# Reading an antibody interface on a UPF0033 domain-containing protein

The target is a bacterial UPF0033 domain-containing protein: MMSGAPEQTVESLDLKGEVCPYTFVKTKLALEELQSGQVLRVIVDNPGSAANVPRSLHSEGHVVVDVTQLNDTDWAITVKKA

The starting binder is an antibody Fv: VH: QVQLQESGPGLVKPSETLSLTCTVSGFSVSSYSVHWVRQAPGKGLEWLGVIFPAGMTYYNTPFTSRLTISVDTSKNQFSLKLSSVTAADTAVYYCARLNDMAFDHWGQGTLVTVSS VL: EIVLTQSPDFQSVTPKEKVTITCRASQSIDIFLHWYQQKPDQSPKLLIKHASELQSGIPSRFSGSGSGTDFTLTINSLEAEDAATYYCQQMNVYPGTFGQGTKLEIK

Backbone model:
């Protein structure tokens, strides 16, 4: 049984192996299945997506709450659907 | 070695603009957001706002008309400007790095006093 | 805005006692509640992330628990160096907010 249960109310999307524009497109599609105010955590593995996906989400009106480097190759982007 | 260091004038006159710089090292400014937090003497911590690598900002509601946060990525520097200051703006000002929604590194803080 | 309410505001405690500090959020923040220690004239120091994740270099006498709206910081066998002000914090919803603080003094 998992202690400190994971973010059950936060959807997670693993996009390692994807590149722009597919990282943004897949993030956008995942957000379309969420309700306003719900949170999506997206994992990307390239610096282009780490920079561009938050910018593109912001431009679409979503709220970026965190960008964090997880390790040498991976970033987590946390966004709230507008 | 992650480090953040605040700098700027310690004394600002009422109605003028408070201007601070946060210089960072040991992490990429393109990989994290940096926040500003202040603490009035003897009081609690107050979040002011955040800047993301692409220059996106969010400000705490009371400060939206007076606060500007910016970044110069070539210098690894973040700036805070707070206009029209009063004695209520006297505080220690911190910059801090957010890591997975928690502030894992803080600058040492700089006291700014607003006084004639 | 999410209001974080800490209890108690102040506590004077004897060394080696167990200390419990609570933080209540005005709405659910899942596990995204973080604890900081601040000693006089110092910056806050992150103790616990995500309600229960003890940070590197923090003594194991510190622990955290909770989810949703009710969170607890526990110090087992308090030491004199633990005299400080403790804050809870969230960034799950803008604006980021801190609890009002809990000051611990050692008798």
């Amino acid at each position: 049984m998992m202690s400190g249960a994971p973010e059950q109310t936060v959807e997670s999307l693993d996009l390692k192996g994807e590149v722009c524009p597919y990282t943004f497109v897949k993030t956008k599609l995942a957000l379309e299945e969420l309700q306003s105010g719900q949170v999506l955590r997206v994992i990307v593995d390239n610096p282009g997506s780490a920079a561009n996906v938050p910018r593109s989400l912001h431009s679409e009106g979503h709220v970026v709450v965190d960008v964090t480097q997880l390790n040498d190759t991976d970033w987590a982007i946390t966004v709230k659907k507008a | 070695q992650v480090q953040l260091q605040e700098s700027g004038p310690g004394l600002v006159k009422p109605s003028e603009t408070l201007s601070l710089t946060c210089t960072v090292s040991g992490f990429s400014v393109s990989s994290y957001s940096v926040h500003w937090v202040r603490q009035a003497p003897g009081k609690g911590l107050e979040w002011l706002g955040v800047i993301f690598p692409a220059g996106m900002t969010y400000y705490n509601t009371p400060f939206t008309s007076r606060l500007t946060i910016s970044v110069d990525t070539s210098k690894n520097q973040f700036s805070l400007k707070l206009s029209s200051v009063t004695a209520a703006d006297t505080a220690v000002y911190y910059c801090a790095r957010l890591n997975d929604m928690a502030f894992d590194h803080w600058g040492q803080g700089t006291l700014v006093t607003v006084s004639s | 805005e999410i209001v974080l309410t800490q209890s108690p505001d102040f506590q004077s405690v004897t060394p080696k006692e167990k200390v419990t500090i609570t933080c209540r959020a005005s709405q659910s923040i899942d596990i995204f509640l973080h604890w900081y220690q601040q000693k006089p004239d110092q910056s806050p120091k992150l103790l616990i992330k995500h309600a229960s994740e003890l940070q590197s270099g923090i003594p194991s006498r510190f622990s955290g628990s909770g989810s949703g709206t009710d969170f607890t910081l526990t110090i087992n066998s308090l030491e004199a160096e633990d005299a400080a002000t403790y804050y809870c914090q969230q960034m799950n919803v803008y604006p980021g907010t801190f609890g009002q603080g809990t000051k611990l003094e050692i008798k």

The site centres on a target strand from V63 to Q69, valine-rich at one end and more polar at the other, with W75 and a helix carrying P54, R55 and H58 nearby. All three heavy-chain CDR loops and light CDR-L3 meet this surface.

Antibody residues are marked heavy or light, and numbering runs sequentially along each chain, without an antibody numbering scheme. Every structure and binding outcome here is predicted, and none is measured. Each variant is built on and compared with the reference, the best design so far.

## 1. Heavy S31G and light M91I

Heavy S31, in CDR-H1, lies against target Q69 and W75 and hydrogen-bonds to both, while light M91 has no steady contact. What happens with heavy S31G and light M91I?

The variant ranks better and becomes the reference. Heavy G31 keeps only the backbone hydrogen bond with target Q69, and light I91 grazes target V65. These contacts do not explain the gain, and either mutation could be responsible.

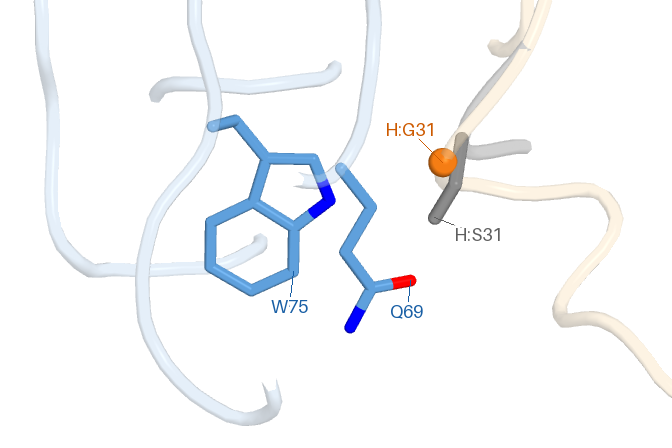
Heavy S31G beside target Q69 and W75, with the old side chain in gray, the new residue in orange and target residues in blue. The close-ups each come from a single predicted structure, whose polar contacts are dashed; the text counts only contacts that most of the models share.

## 2. Heavy Y58I and light V93S

Heavy Y58, in CDR-H2, rests on target H58 and V63, hydrogen-bonding to that histidine and the target V64 backbone. Light V93 just reaches target K80. How do heavy Y58I and light V93S fare?

Predicted affinity falls, so the reference stands. Light S93 hydrogen-bonds to target K80, but heavy I58 retains only packing against target H58. In this setting, the serine's bond may not repay the loss of the tyrosine's ring and hydroxyl.

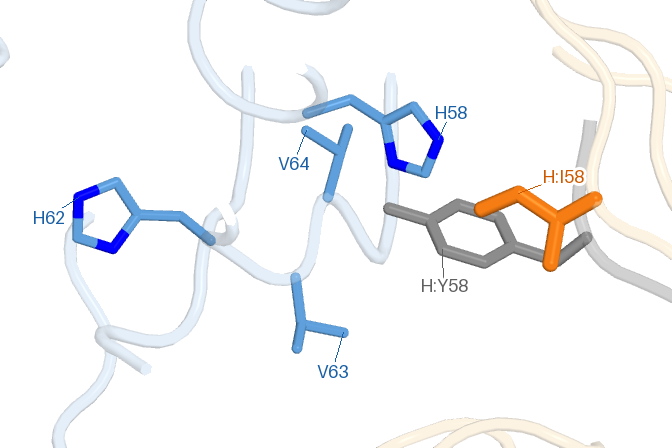
Heavy Y58I with target H58, V63 and V64.

## 3. Heavy G31Y/Y32I

Heavy G31 pairs with the backbone of target Q69. Heavy Y32 also bonds to that backbone and covers target T68 and Q69. What if heavy G31Y/Y32I moves the ring one position earlier?

This variant scores far below the reference. Heavy Y31 reaches target P47, A51 and W75, and heavy I32 keeps its packing, but neither bonds to target Q69. Heavy M56 and Y58 also lose contacts, suggesting that accommodating the new ring disturbs CDR-H2.

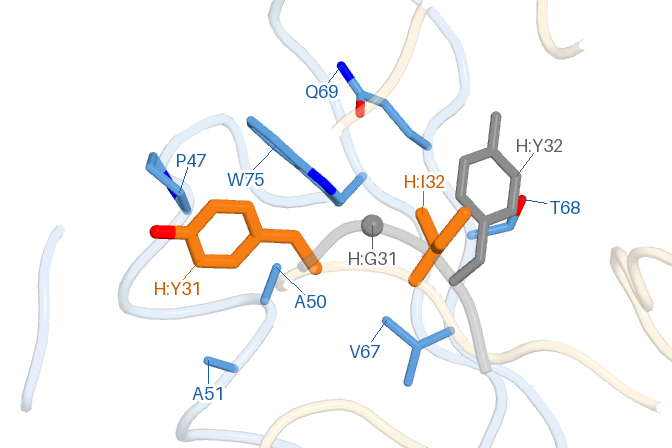
Heavy G31Y/Y32I among target P47, A51, T68, Q69 and W75.

## 4. Heavy D100G and light V93L/Y94I

Heavy D100, in CDR-H3, makes backbone hydrogen bonds to target D66 and T68, although its charge lies near that aspartate's. Light V93 brushes target K80, and light Y94 contacts target V63 and bonds to the V64 backbone. Where do heavy D100G and light V93L/Y94I lead?

By the model, the variant is far less likely to bind, and no reliable pose emerges. A floppier loop or the missing tyrosine may outweigh any relief of charge repulsion.

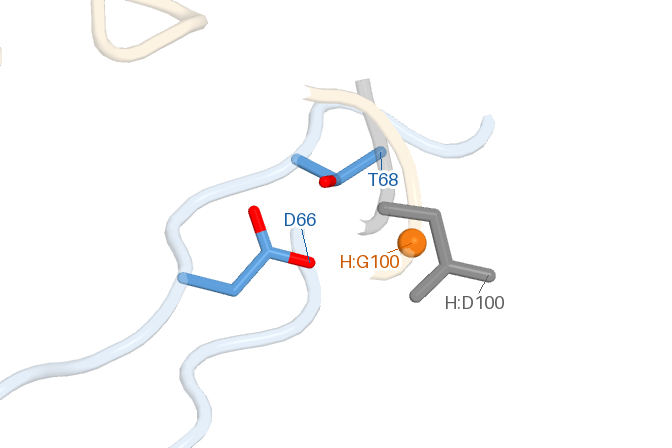
Heavy D100G with target D66 and T68.

## 5. Heavy A54L/L98Q

Heavy A54 sits against the target helix at A51 and R55, and heavy L98 against target D66. What does heavy A54L/L98Q do?

The ranking hardly moves, and neither mutation is kept. Heavy L54 adds contact with target N52 and a backbone hydrogen bond to R55. Heavy Q98 bonds to target D66 and the V65 backbone. The new bonds may simply replace those these polar groups would make with water.

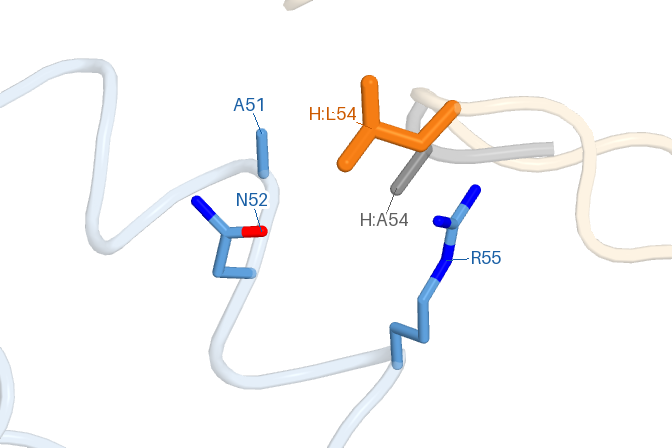
Heavy A54L beside target A51, N52 and R55.

## 6. Heavy Y32F

Heavy Y32 lays its ring across target T68 and Q69 and hydrogen-bonds to the latter's backbone. What follows when heavy Y32F removes only the hydroxyl?

The modelled interaction gets stronger, making this the reference. Heavy F32 keeps the packing without the bond. The gain belongs to this mutation alone, perhaps because stripping water from the hydroxyl costs more than its bond returns.

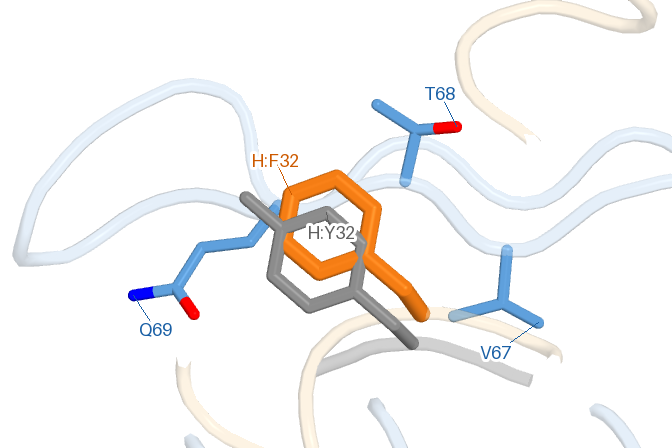
Heavy Y32F with target V67, T68 and Q69.

## 7. Light D30Y/Y94W

Light D30 has no steady partner, while light Y94 leans on target V63 and bonds to the V64 backbone. How does the site receive the larger side chains of light D30Y/Y94W?

Predicted affinity falls sharply. Light Y30 finds target Q8 and V10, and light W94 covers target V63 and V65. However, the bonds to target V64 from light position 94 and heavy Y58 disappear. Tryptophan lacks the tyrosine's hydroxyl and may also crowd its heavy-chain neighbour.

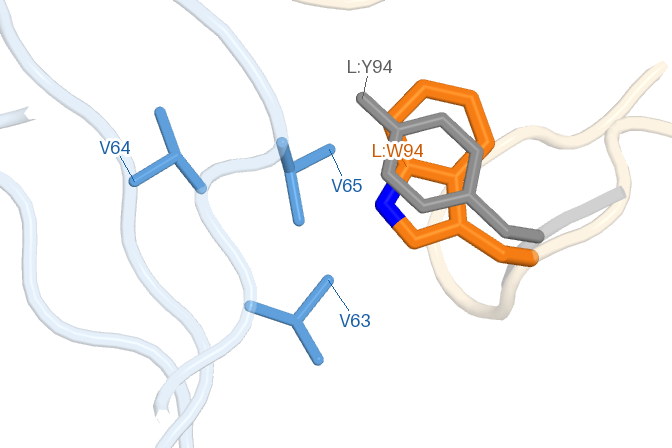
Light Y94W beside target V63, V64 and V65.

## 8. Heavy G31S/A54L and light I31N

Heavy G31 bonds to the target Q69 backbone, heavy A54 touches target A51 and R55, and light I31 has no lasting contact. What comes of heavy G31S/A54L with light I31N?

The variant ranks far worse and cannot be placed on the target with confidence. Added bulk in both heavy loops might be hard to accommodate, but there are no contacts to confirm it.

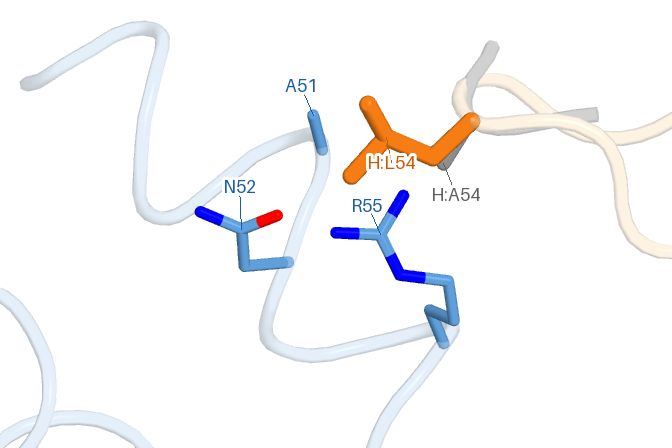
Heavy A54L near target A51, N52 and R55, with the variant laid onto the reference's pose.

## 9. Heavy A54L/Y58I and light I31N

Heavy A54 meets the target helix, and light I31 is unengaged. Heavy Y58 spans target H58, V63 and V64, with hydrogen bonds to the first and last. What about heavy A54L/Y58I with light I31N?

The modelled interaction gets much weaker. In a shifted pose, heavy L54 moves to target A50 and W75, heavy I58 touches only target H58, and light N31 meets target P6. Heavy G31 and F32 let go of target Q69. The leucine may lever the antibody aside, though its effect is not isolated.

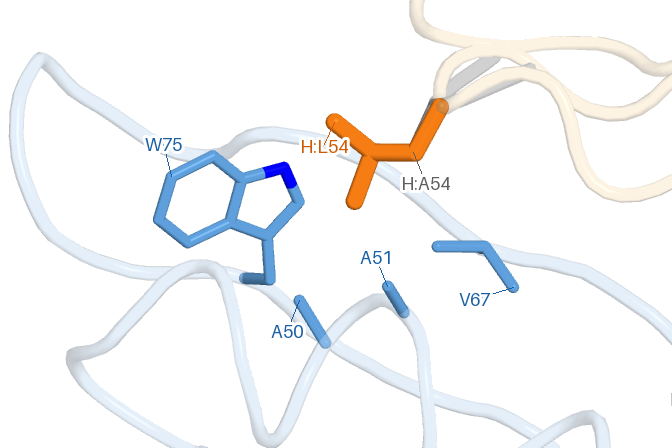
Heavy A54L with target A50, A51, V67 and W75, with the reference binder laid onto the new pose.

## 10. Heavy Y58I and light I31N/G96W

Heavy Y58 still bridges target H58 and the valine strand, while neither light I31 nor light G96 makes steady contact. How does heavy Y58I with light I31N/G96W compare?

It scores above the reference and replaces it. The pose shifts, with light W96 against target V65, light N31 bonding to target Q8 and heavy I58 on target H58. Heavy S33 gains a bond to target D66 and heavy M101 reaches target V39, while heavy F32 leaves target T68 and Q69. The tryptophan plausibly fills space beside the hydrophobic strand, but it is never tested alone.

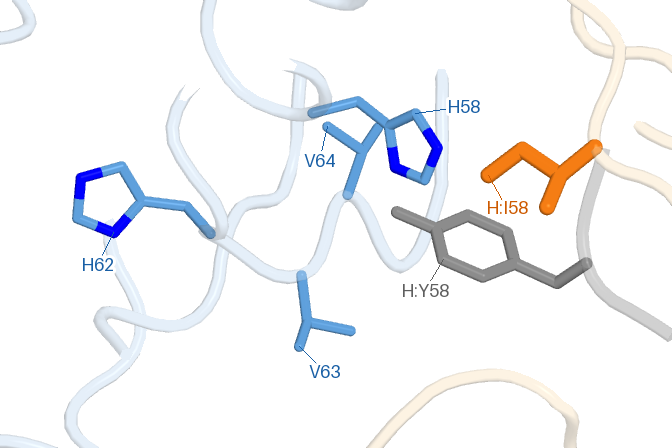
Heavy Y58I alongside target H58, V63 and V64.

## 11. Heavy S30L and light N92E

Heavy S30 skims target Q69, and light N92 hydrogen-bonds to target K80. What results from heavy S30L and light N92E, which sets an acid beside the lysine?

The variant is less likely to bind, by the model. Light E92 does form a salt bridge with target K80. Heavy L30, however, takes over the target Q69 backbone bond from heavy G31, and heavy A54 loses target A50. That slip in CDR-H1 may cost more than the charge pair provides.

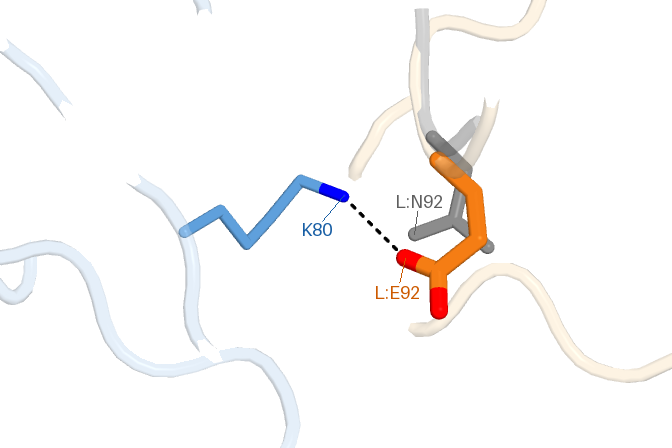
Light N92E with target K80.

## 12. Heavy G31K and light D30N

Heavy G31 holds the target Q69 backbone, and light D30 lies at the fringe of target G37. Which way do heavy G31K and light D30N move the prediction?

The variant ranks worse. Heavy K31 only grazes target T68, Q69 and L70, and the backbone bond passes to heavy S30. Light N30 remains marginal, near target S36 and G37. The long lysine seems to displace the loop without finding a partner.

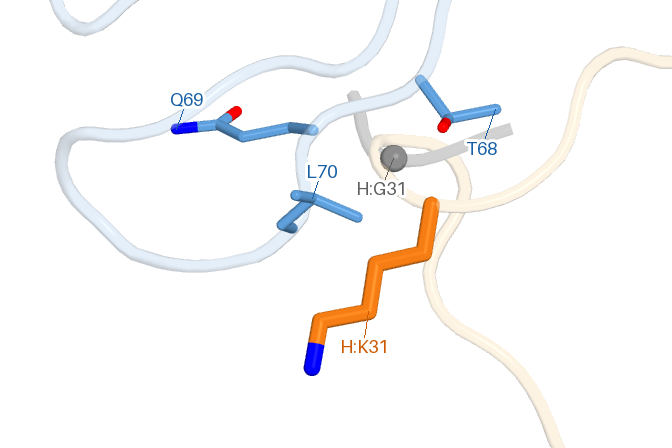
Heavy G31K beside target T68, Q69 and L70.

## 13. Heavy F52V/L98Y and light W96M

Heavy F52 stretches along target V64 to V67, heavy L98 meets target D66, and light W96 covers target V65. What happens when heavy F52V/L98Y and light W96M redistribute this bulk?

Predicted affinity falls steeply, leaving no dependable pose. Removing the rings probably hollows out the hydrophobic centre, and the new tyrosine may not fit, but these effects cannot be separated.

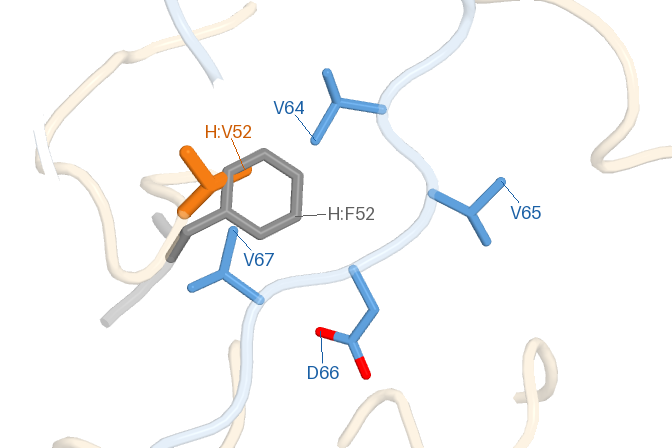
Heavy F52V with target V64 to V67, with the variant laid onto the reference's pose.

## 14. Heavy L98K and light F32Q/V93W

Heavy L98 adjoins target D66, light F32 rests on target V39 and K80, and light V93 brushes target V63. How do heavy L98K and light F32Q/V93W perform?

They score far below the reference. The pose moves, and heavy K98 bonds to the target V65 backbone without pairing with D66. Light Q32 scarcely reaches target K80, while light W93 contacts target V63 and A82. Heavy F52 loses target V65, so contact at the rim seems to come at the centre's expense.

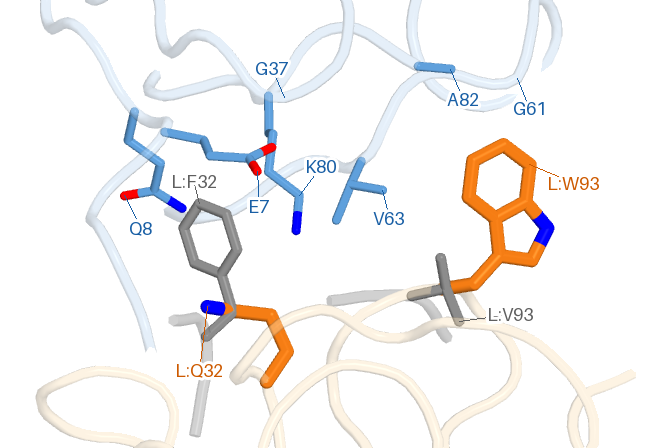
Light F32Q/V93W among target Q8, G37, V63, K80 and A82.

## 15. Heavy G31S/L98Q and light V93S

Heavy G31 bonds to target Q69, heavy L98 touches target D66, and light V93 just reaches target V63. What do the more polar residues of heavy G31S/L98Q and light V93S bring?

Predicted affinity is about level, and the reference stays. Heavy S31 preserves the backbone bond, heavy Q98 bonds to target D66 and the V65 backbone, and light S93 stays peripheral. Heavy M101 loses target V39, and light W96 slides from target V65 to V63. Gains and losses may cancel.

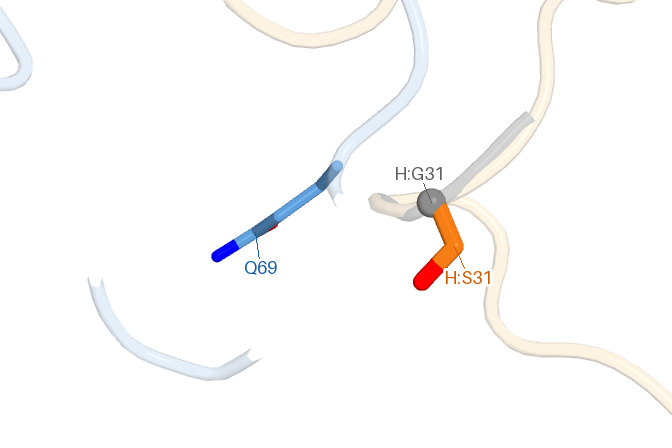
Heavy G31S with target Q69.

## 16. Heavy F52L and light F32I/I91Y

Heavy F52 lies along target V64 to V67, light F32 covers target V39 and K80, and light I91 skims target V65 and K80. What is the effect of heavy F52L with light F32I/I91Y?

The modelled interaction gets far weaker, with no trustworthy placement. Branched side chains may be poor substitutes for the broad phenylalanine faces, or light Y91 may crowd the interface.

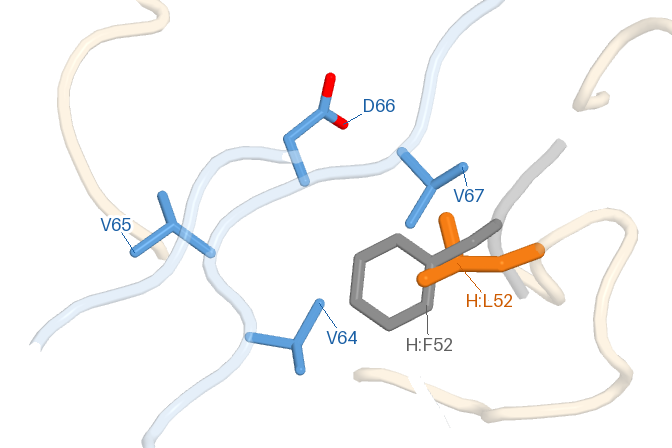
Heavy F52L beside target V64 to V67.

## What the target asks of a binder

Variant 10 is the overall best, carrying heavy S31G/Y32F/Y58I and light I31N/M91I/G96W. It ranks far better than the start and has a confidently predicted interface.

Its sequence is: VH: QVQLQESGPGLVKPSETLSLTCTVSGFSVSGFSVHWVRQAPGKGLEWLGVIFPAGMTIYNTPFTSRLTISVDTSKNQFSLKLSSVTAADTAVYYCARLNDMAFDHWGQGTLVTVSS VL: EIVLTQSPDFQSVTPKEKVTITCRASQSIDNFLHWYQQKPDQSPKLLIKHASELQSGIPSRFSGSGSGTDFTLTINSLEAEDAATYYCQQINVYPWTFGQGTKLEIK

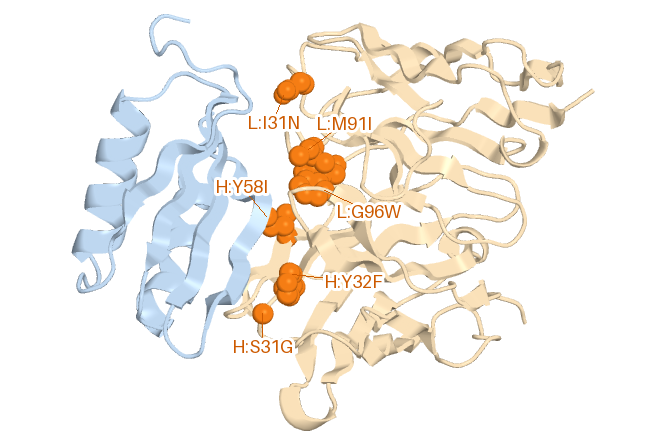
The final complex, with the target pale blue, the binder pale orange and side chains that differ from the start as orange spheres.

The predictions favor aromatic cover for the target's valine-rich strand, from heavy F52, light Y94 and light W96, with light F32 on target V39 and K80. Every variant replacing one of these ranks far worse, though always alongside other mutations.

Around that centre they favor hydrogen bonds from heavy G31 to target Q69, heavy S33 to target D66, light Y94 to target V64, light N31 to target Q8 and light N92 to target K80. Heavy position 31 does best small, and heavy 98 accepts leucine or glutamine. Heavy A54, M56 and I58 supply nonpolar contact with the helix, where enlarging the alanine shows no benefit. Phenylalanine outranks tyrosine at heavy 32, although its packing is absent from the final pose.

The predictions argue against bulk at heavy 30 and 31, lysine or tyrosine at heavy 98, and any new salt bridge or rim contact that comes at the price of central packing or backbone pairing.